Biochemist: The target is a universal stress protein from Dyella, possibly just one domain of it, and the binder is a nanobody. Residues are numbered sequentially along each chain.
Target: MANRLLVLYDGSADTRRAVEEALELAAEVHASLFVLAIRLEEEAVSAVEVGERLTQDLVGFAHQGTPLGVDVDASYLDAPTPDLLQQILLAHGIDRIIMGRPEGGASRTNTLLLKALHDDCSIPITVVG
Starting nanobody: QVQLVESGGGLVQAGDSLRLSCAASGLTFPLQLMGWFRQAPGREREFVASINLVGKPKYGTDSVKGRFAISRDNAKNTMYLQMNSLKPEDTAVYYCAAGDVYLPDGGYDYWGQGTQVTVSS

Folding the sequences together gives this model.
């Protein structure tokens, strides 16, 4: 039985939906949820502004967990490498990853996540959406 | 360069309350983990409390839990420690600490200068 779920968030509608579905799943199975926000490399937009916006969104997700009885933890990573992402997954004892199904095709966030899991990381994935 | 500055320490009597503040400056990104440590003369530095980006707290010992409350204001880049029902055993220099990466066992890259808290009987 999964005890601690993780979901990635990059500010997109797809990952926001994945977070919302992960909250509902965590409530249903009585698990805690770790929401890991990332800024993907490349943009004309300020990294500081993106980090502040994503952090504000994480606080909002934690608030959404309270009425559901879901303990929500969170962190923000700026343009992380797959290795750093794997380190965070292992350090926080993640039992299962919730991955959103992209509506518009490829997901750079999902690609990064899959690269982080390639080597010695065998955390199971549940696809939602 | 990230700098942490503590304030709010002082001399109080047993049973009193104090609120410590830790203001962070020089940030490029929000600090992922902030915490308080304390060190009494002749003793090792001790973890008091930490708080992550979304306000989830962790406390060091059962005697601190229930009397102390940690909080943070991300808009001000400031962390607080509300200390109630103070005891002489709480006398120490209190240090603010923070880290760029949230790890369960800490990972504090930045440290303040400390603020003295003295609790008289």
């Amino acid at each position: 039985m999964a005890n601690r779920l993780l979901v990635l968030y990059d500010g997109s509608a797809d990952t926001r939906r994945a977070v919302e579905e992960a909250l509902e799943l965590a409530a249903e199975v009585h698990a805690s949820l770790f929401v890991l926000a990332i800024r993907l490399e490349e943009e004309a937009v300020s990294a500081v502004e993106v980090g502040e916006r994503l952090t504000q969104d994480l606080v909002g997700f934690a608030h959404q967990g309270t009425p559901l009885g879901v303990d929500v933890d969170a962190s923000y990573l700026d343009a992380p490498t797959p290795d750093l992402l794997q380190q965070i997954l292992l350090a926080h004892g993640i039992d299962r990853i919730i991955m959103g199904r992209p509506e518009g095709g490829a997901s750079r966030t999902n690609t990064l996540l899959l690269k982080a899991l390639h080597d010695d990381c065998s955390i199971p994935i549940t696809v939602v959406g | 360069q990230v700098q942490l500055v503590e304030s709010g320490g002082g001399l109080v009597q047993a049973g009193d309350s104090l609120r410590l503040s830790c203001a962070a400056s020089g940030l490029t990104f929000p600090l992922q983990l902030m915490g308080w440590f304390r060190q009494a003369p002749g003793r090792e530095r001790e973890f008091v409390a930490s708080i992550n980006l979304v306000g989830k707290p962790k406390y060091g010992t059962d005697s601190v839990k229930g009397r102390f409350a940690i909080s943070r204001d991300n808009a001000k880049n400031t962390m607080y420690l509300q200390m109630n029902s103070l005891k002489p055993e709480d006398t120490a220099v209190y240090y603010c600490a923070a880290g760029d990466v949230y790890l369960p066992d800490g990972g504090y890259d930045y440290w303040g200068q400390g603020t003295q808290v003295t609790v008289s009987s």
Every structure here, and every verdict on binding, comes from a prediction model and not from a lab measurement. Start with CDR2: does V54I impair the predicted binding of this binder to the target?

Structural biologist: No, binding is predicted to improve, so V54I is carried forward. V54 sits among the target's helix residues L58, V59 and A62 and its strand residues D73 and A74. I54 keeps all of these neighbors except A62, and the binder's K56 loses its salt bridge with the target's D73 while keeping the one with D71. The contact list therefore shows no gain. My inference is that isoleucine, a larger aliphatic side chain, suits this mostly nonpolar patch better than valine.

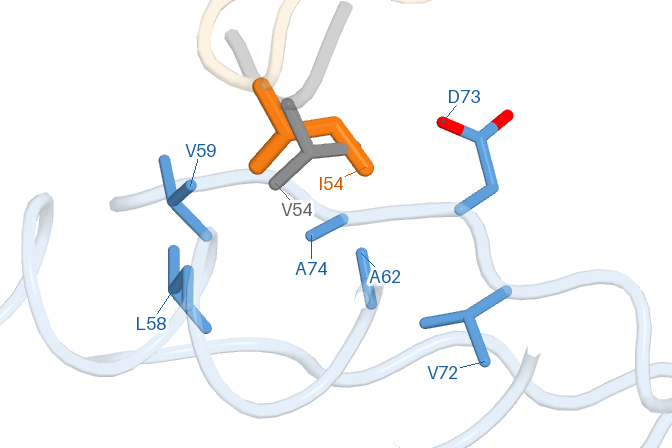
V54I in close-up, with the old side chain in gray, the new one in orange and the target's residues, including L58, V59, D73 and A74, in blue. Here and below, any dashes link polar atoms that lie close in one sampled model; the description keeps to bonds found in a majority of the models.

Biochemist: Now CDR1. On top of V54I, does F29S make the binder–target association less stable?

Structural biologist: No, the association is predicted to become more stable, and F29S joins V54I in the best design so far. In the V54I design, F29 only grazes the target's Y76. S29 is just as light a neighbor, touching Y76 and D78 at the edges. The contacts don't really explain the gain. At most, I'd infer that a large aromatic ring earns little where it has so little to rest against.

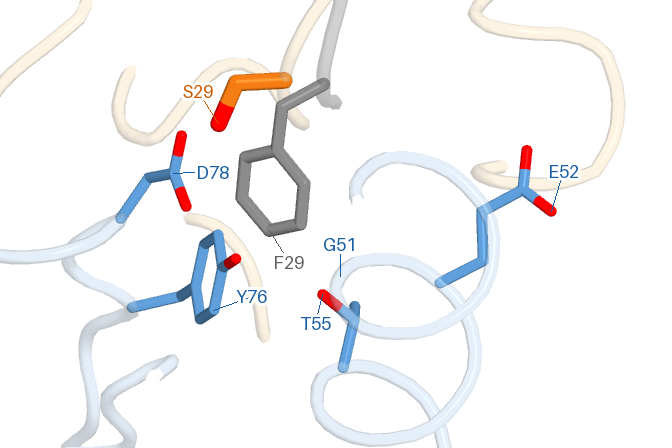
F29S in close-up, with the target's Y76 and D78 among the residues drawn.

Biochemist: Over to CDR3. Would swapping the best design so far for the Y102H candidate improve our predicted hit against the target?

Structural biologist: No, it's predicted to be a large setback, so Y102 stays. Y102 lies against the target's F34, D73, S75 and H92, and its side chain hydrogen-bonds to D73. Its backbone also hydrogen-bonds to H92. H102 keeps the backbone bond, but its ring moves to the target's L77 and I88 and the bond to D73 is gone. Elsewhere, the binder's Q32 loses its hydrogen bond to the target's S75. A likely reason is that histidine has a smaller ring and no phenol hydroxyl, so it can't replace what tyrosine does here.

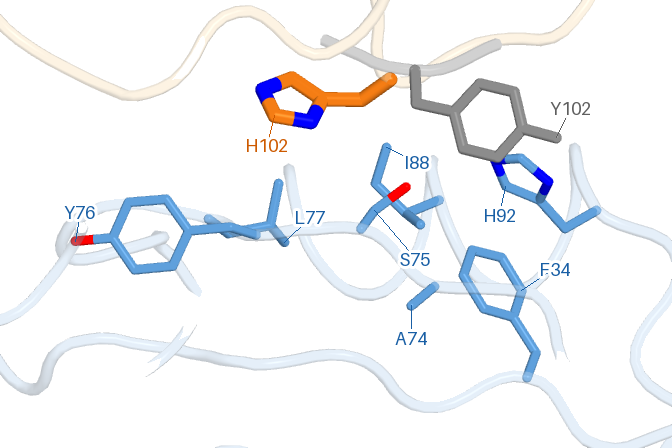
Y102H in close-up, with the target's F34, S75, L77, I88 and H92 among the residues drawn.

Biochemist: Back to position 29, which is now serine. If I introduce S29A, does predicted binding go down?

Structural biologist: No, it's predicted to hold steady, and the best design so far keeps S29. The serine brushes the target's Y76 and D78, while A29 brushes Y76 alone. Alanine removes the hydroxyl, but S29 makes no hydrogen bond to the target in the model, so I'd infer there is little to lose.

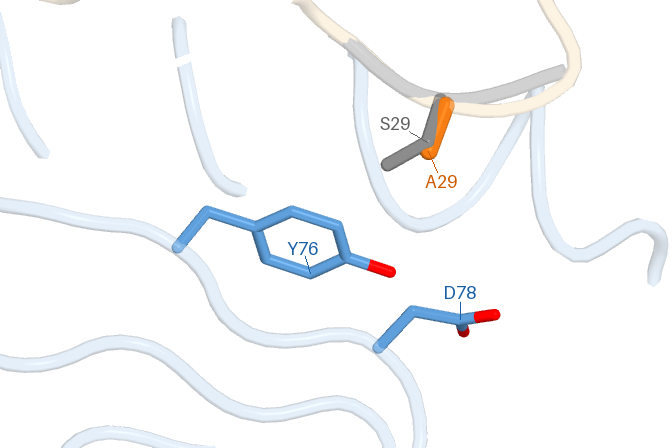
S29A in close-up, with the target's Y76 and D78.

Biochemist: In CDR2, up, down, or flat: predicted binding after K56R?

Structural biologist: Flat, by the prediction, so K56 stays. K56 forms a salt bridge with the target's D71, in a loop. R56 keeps that bridge, adds another to D73 and rests against D73 as well. The extra contacts bring no predicted benefit. Both side chains are positively charged, and I'd infer that this shared charge, facing two acids, is what counts.

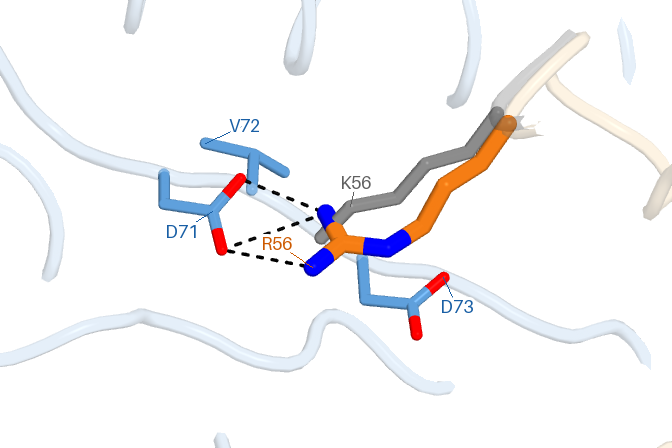
K56R in close-up, with the target's D71, V72 and D73.

Biochemist: Does Q32L, in CDR1, impair the predicted binding?

Structural biologist: Yes, binding is predicted to be badly impaired, and Q32 stays. The side chain of Q32 hydrogen-bonds to the target's S75 and to the backbone of Y76, and it also lies against Y76. L32 still lies against Y76, but both hydrogen bonds disappear. The inference is simple: leucine is similar in size but nonpolar, so it can fill the space without making those bonds.

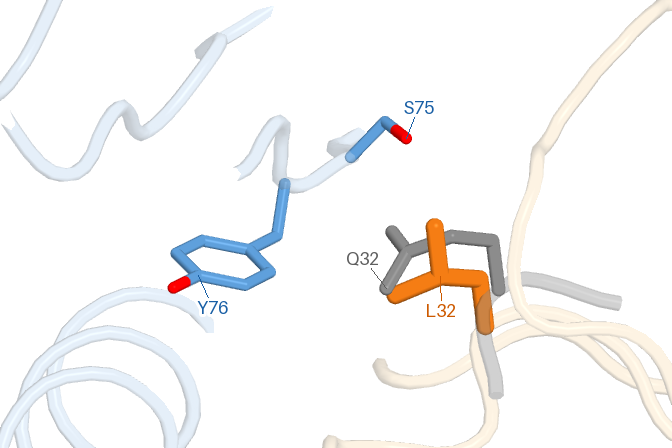
Q32L in close-up, with the target's S75 and Y76.

Biochemist: Does Y102F make the association less stable? It keeps the aromatic ring and removes only the hydroxyl.

Structural biologist: Yes, the association is predicted to become much less stable, so Y102 stays again. The contacts with F34, D73 and S75 vanish, as do both hydrogen bonds, and F102 merely skims the target's I88 and H92. Around it, Q32 loses its bond to S75 and P104 no longer rests against H92. The binder's L53 gains contact with S75, and K56 gains a hydrogen bond to the backbone of V72, without rescuing the prediction. I'd infer that the tyrosine hydroxyl, with its bond to D73, helps hold the ring in place.

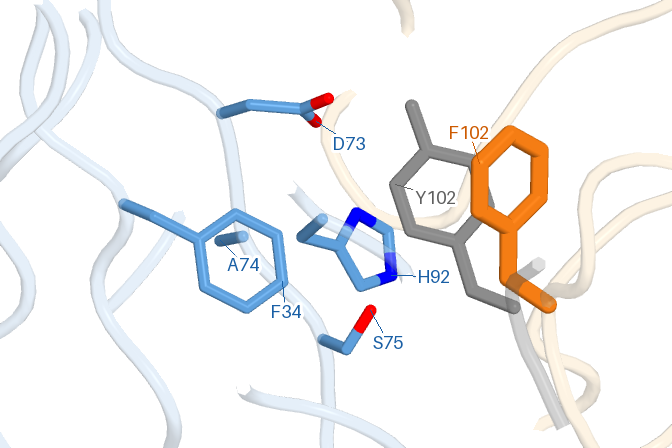
Y102F in close-up, with the target's F34, D73, S75 and H92 among the residues drawn.

Biochemist: Nearby in CDR3, would swapping the best design so far for the P104Q candidate improve our predicted hit?

Structural biologist: No, a large setback is predicted, and P104 stays. P104 sits snugly against two helix residues of the target, A91 and H92. Q104 has only glancing contact with the same pair and gains no hydrogen bond. A plausible reason is that a flexible, polar side chain is a poor substitute for proline's compact, nonpolar ring.

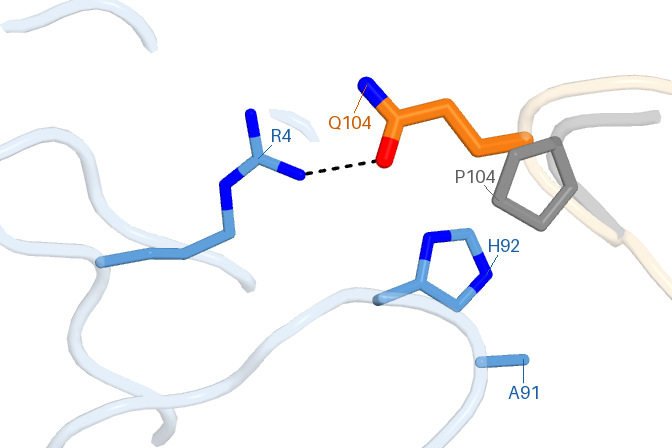
P104Q in close-up, with the target's R4, A91 and H92.

Biochemist: And if I introduce P104G instead, does predicted binding go down?

Structural biologist: Yes, it's predicted to drop a long way, so the proline stays. G104 gains a backbone hydrogen bond to the target's H92, and the binder's L103 comes to rest against I88. What goes is the side-chain contact with A91 and H92. Since glycine has no side chain to offer, I'd infer that the new contacts don't make up for the missing nonpolar surface.

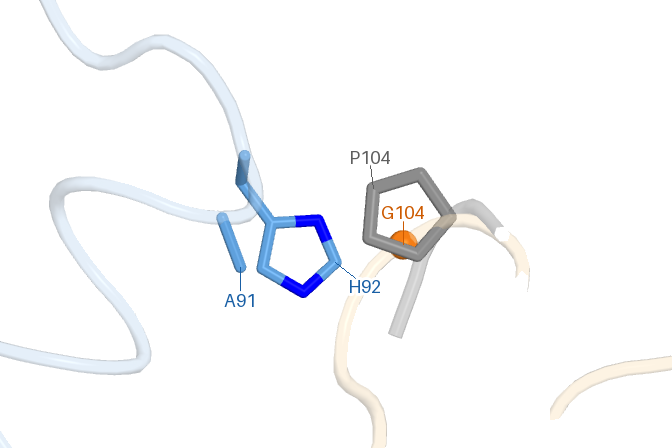
P104G in close-up, with the target's A91 and H92.

Biochemist: Return to position 56. Up, down, or flat: predicted binding after K56Y?

Structural biologist: Down, and by a lot, in the prediction. K56 stays. Y56 looks busy: it hydrogen-bonds to the target's D71 and lies against D71, V72 and D73, while the binder's N52 gains a hydrogen bond to the backbone of A74. The salt bridge with D71 is lost, however. K56R kept the positive charge and held steady, so the likeliest inference is that tyrosine fails here because it is neutral.

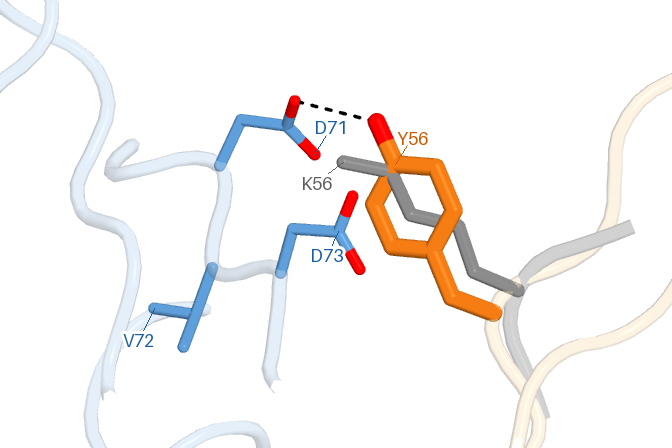
K56Y in close-up, with the target's D71, V72 and D73.

Biochemist: Next to it in CDR2, does L53I impair predicted binding?

Structural biologist: No, binding is predicted to improve, and L53I is carried forward with V54I and F29S. Both L53 and I53 rest against the target's T55, on a helix, and no other contact is listed as changed. The two side chains are equally large and nonpolar, differing only in where they branch. The contacts don't explain this gain.

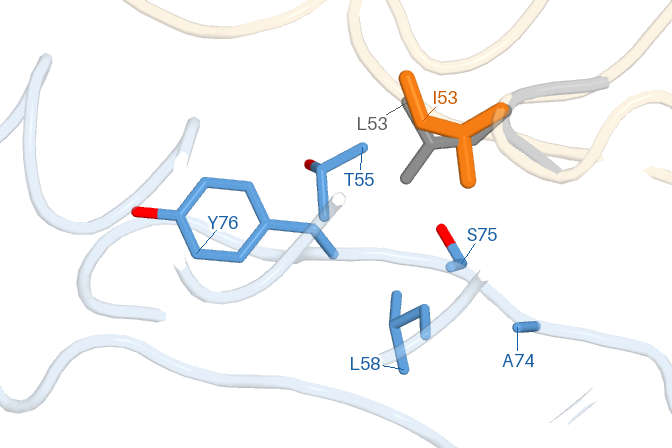
L53I in close-up, with the target's T55, L58 and S75 among the residues drawn.

Biochemist: With I53 in place, the background has changed. Does Y102F now make the association less stable?

Structural biologist: Yes, again much less stable by the prediction, and Y102 stays. This time F102 keeps the backbone hydrogen bond to the target's H92, but its ring shifts to L77 and I88, and the side-chain bond to D73 is lost. The binder's I54 gains contact with A62, and K56 gains a hydrogen bond to the backbone of V72. Those gains don't compensate. The same inference holds in both backgrounds: the ring needs its hydroxyl.

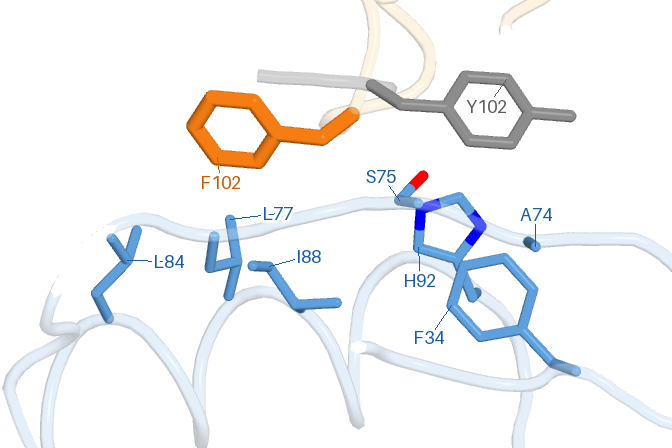
Y102F in the L53I background in close-up, with the target's F34, S75, L77, I88 and H92 among the residues drawn.

Biochemist: Would swapping the best design so far for the I54W candidate improve our predicted hit?

Structural biologist: No, a large setback is predicted, so I54 stays. I54 nestles among the target's L58, V59, D73 and A74. For W54 the model doesn't settle on a trustworthy arrangement, so its contacts can't be read. Tryptophan is much bulkier than isoleucine, and I'd infer, cautiously, that the patch has no room for it.

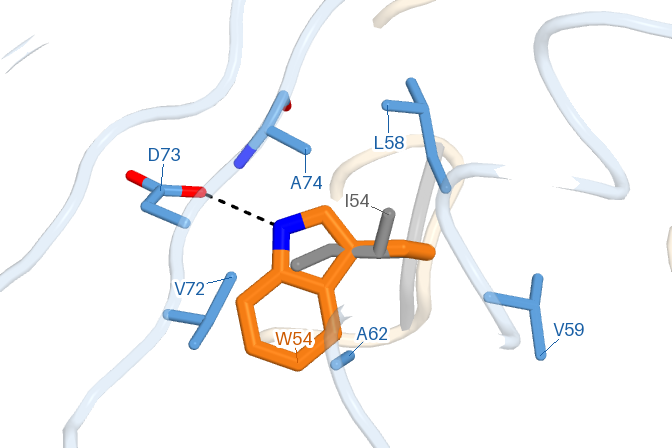
I54W in close-up, with the target's L58, V59, D73 and A74 among the residues drawn.

Biochemist: If I introduce S29I, does predicted binding go down?

Structural biologist: No, it's predicted to hold steady, and S29 stays. I29 rests more firmly against the target's Y76 and D78 than serine does, yet nothing is gained. As S29A was also flat, I'd infer that contact at this position counts for little.

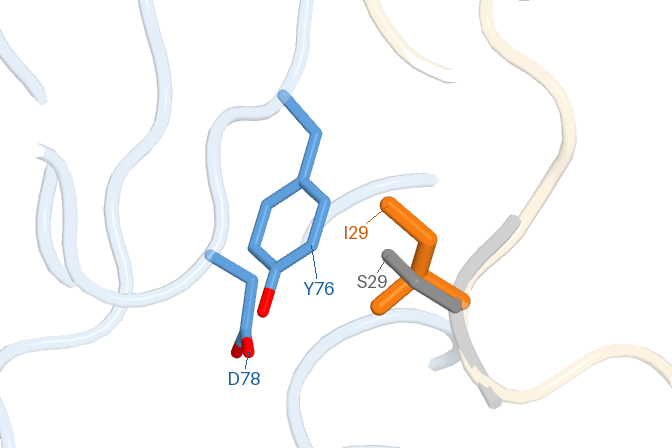
S29I in close-up, with the target's Y76 and D78.

Biochemist: Up, down, or flat: predicted binding after I54T?

Structural biologist: Down, plainly, though the predicted fall is smaller than for I54W. I54 stays. T54 still rests against the target's L58 and V59 but loses D73 and A74. Threonine is smaller than isoleucine and carries a polar hydroxyl, which I'd infer suits this patch less well.

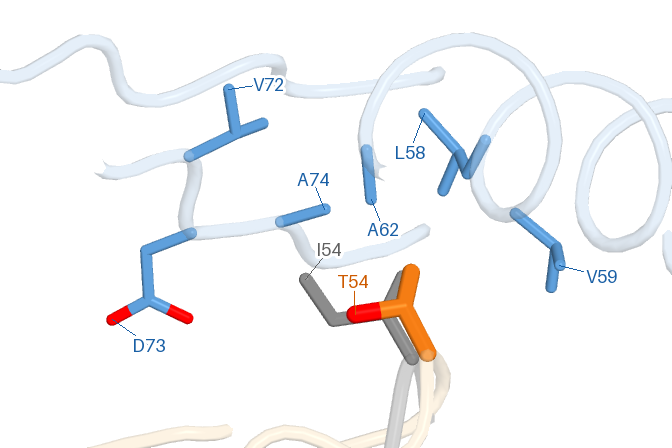
I54T in close-up, with the target's L58, V59, D73 and A74 among the residues drawn.

Biochemist: So which candidate comes out best overall?

Structural biologist: The one carrying V54I, F29S and L53I, predicted to bind far better than the starting nanobody. Each change improved the prediction when it was added, but each was tested only on top of those before it.
Final nanobody: QVQLVESGGGLVQAGDSLRLSCAASGLTSPLQLMGWFRQAPGREREFVASINIIGKPKYGTDSVKGRFAISRDNAKNTMYLQMNSLKPEDTAVYYCAAGDVYLPDGGYDYWGQGTQVTVSS

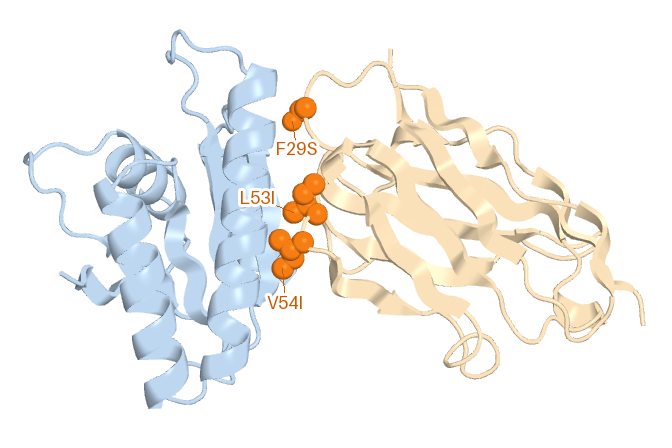
The whole final complex, with the target in pale blue, the binder in pale orange and the side chains that differ from the start as orange spheres.

Biochemist: What does this target want from a binder?

Structural biologist: The predictions favor polar and charged groups that match the target's strand and loop, with compact nonpolar side chains against its helices.

In CDR3, keep tyrosine at 102, since both histidine and phenylalanine lose the side-chain bond to D73 and fare far worse. Keep proline at 104, against A91 and H92; glutamine and glycine both fail there in the predictions. In CDR1, position 32 needs a side chain that can hydrogen-bond to S75 and the backbone of Y76, as glutamine does and leucine cannot.

In CDR2, position 56 wants a positive charge near D71 and D73. Lysine and arginine are predicted to be equivalent, while neutral tyrosine is much worse despite its many contacts. Position 54 wants a mid-sized aliphatic side chain: isoleucine beats valine, threonine is worse and tryptophan far worse. At 53, isoleucine is favored over leucine, for no clear reason. N52 hydrogen-bonds to D73, but no change there was tried.

Position 29 is tolerant: serine, alanine and isoleucine are level, and only the original phenylalanine looks worse than serine. Above all, avoid trading a specific hydrogen bond or charge for more surface contact, because the predictions repeatedly mark that down.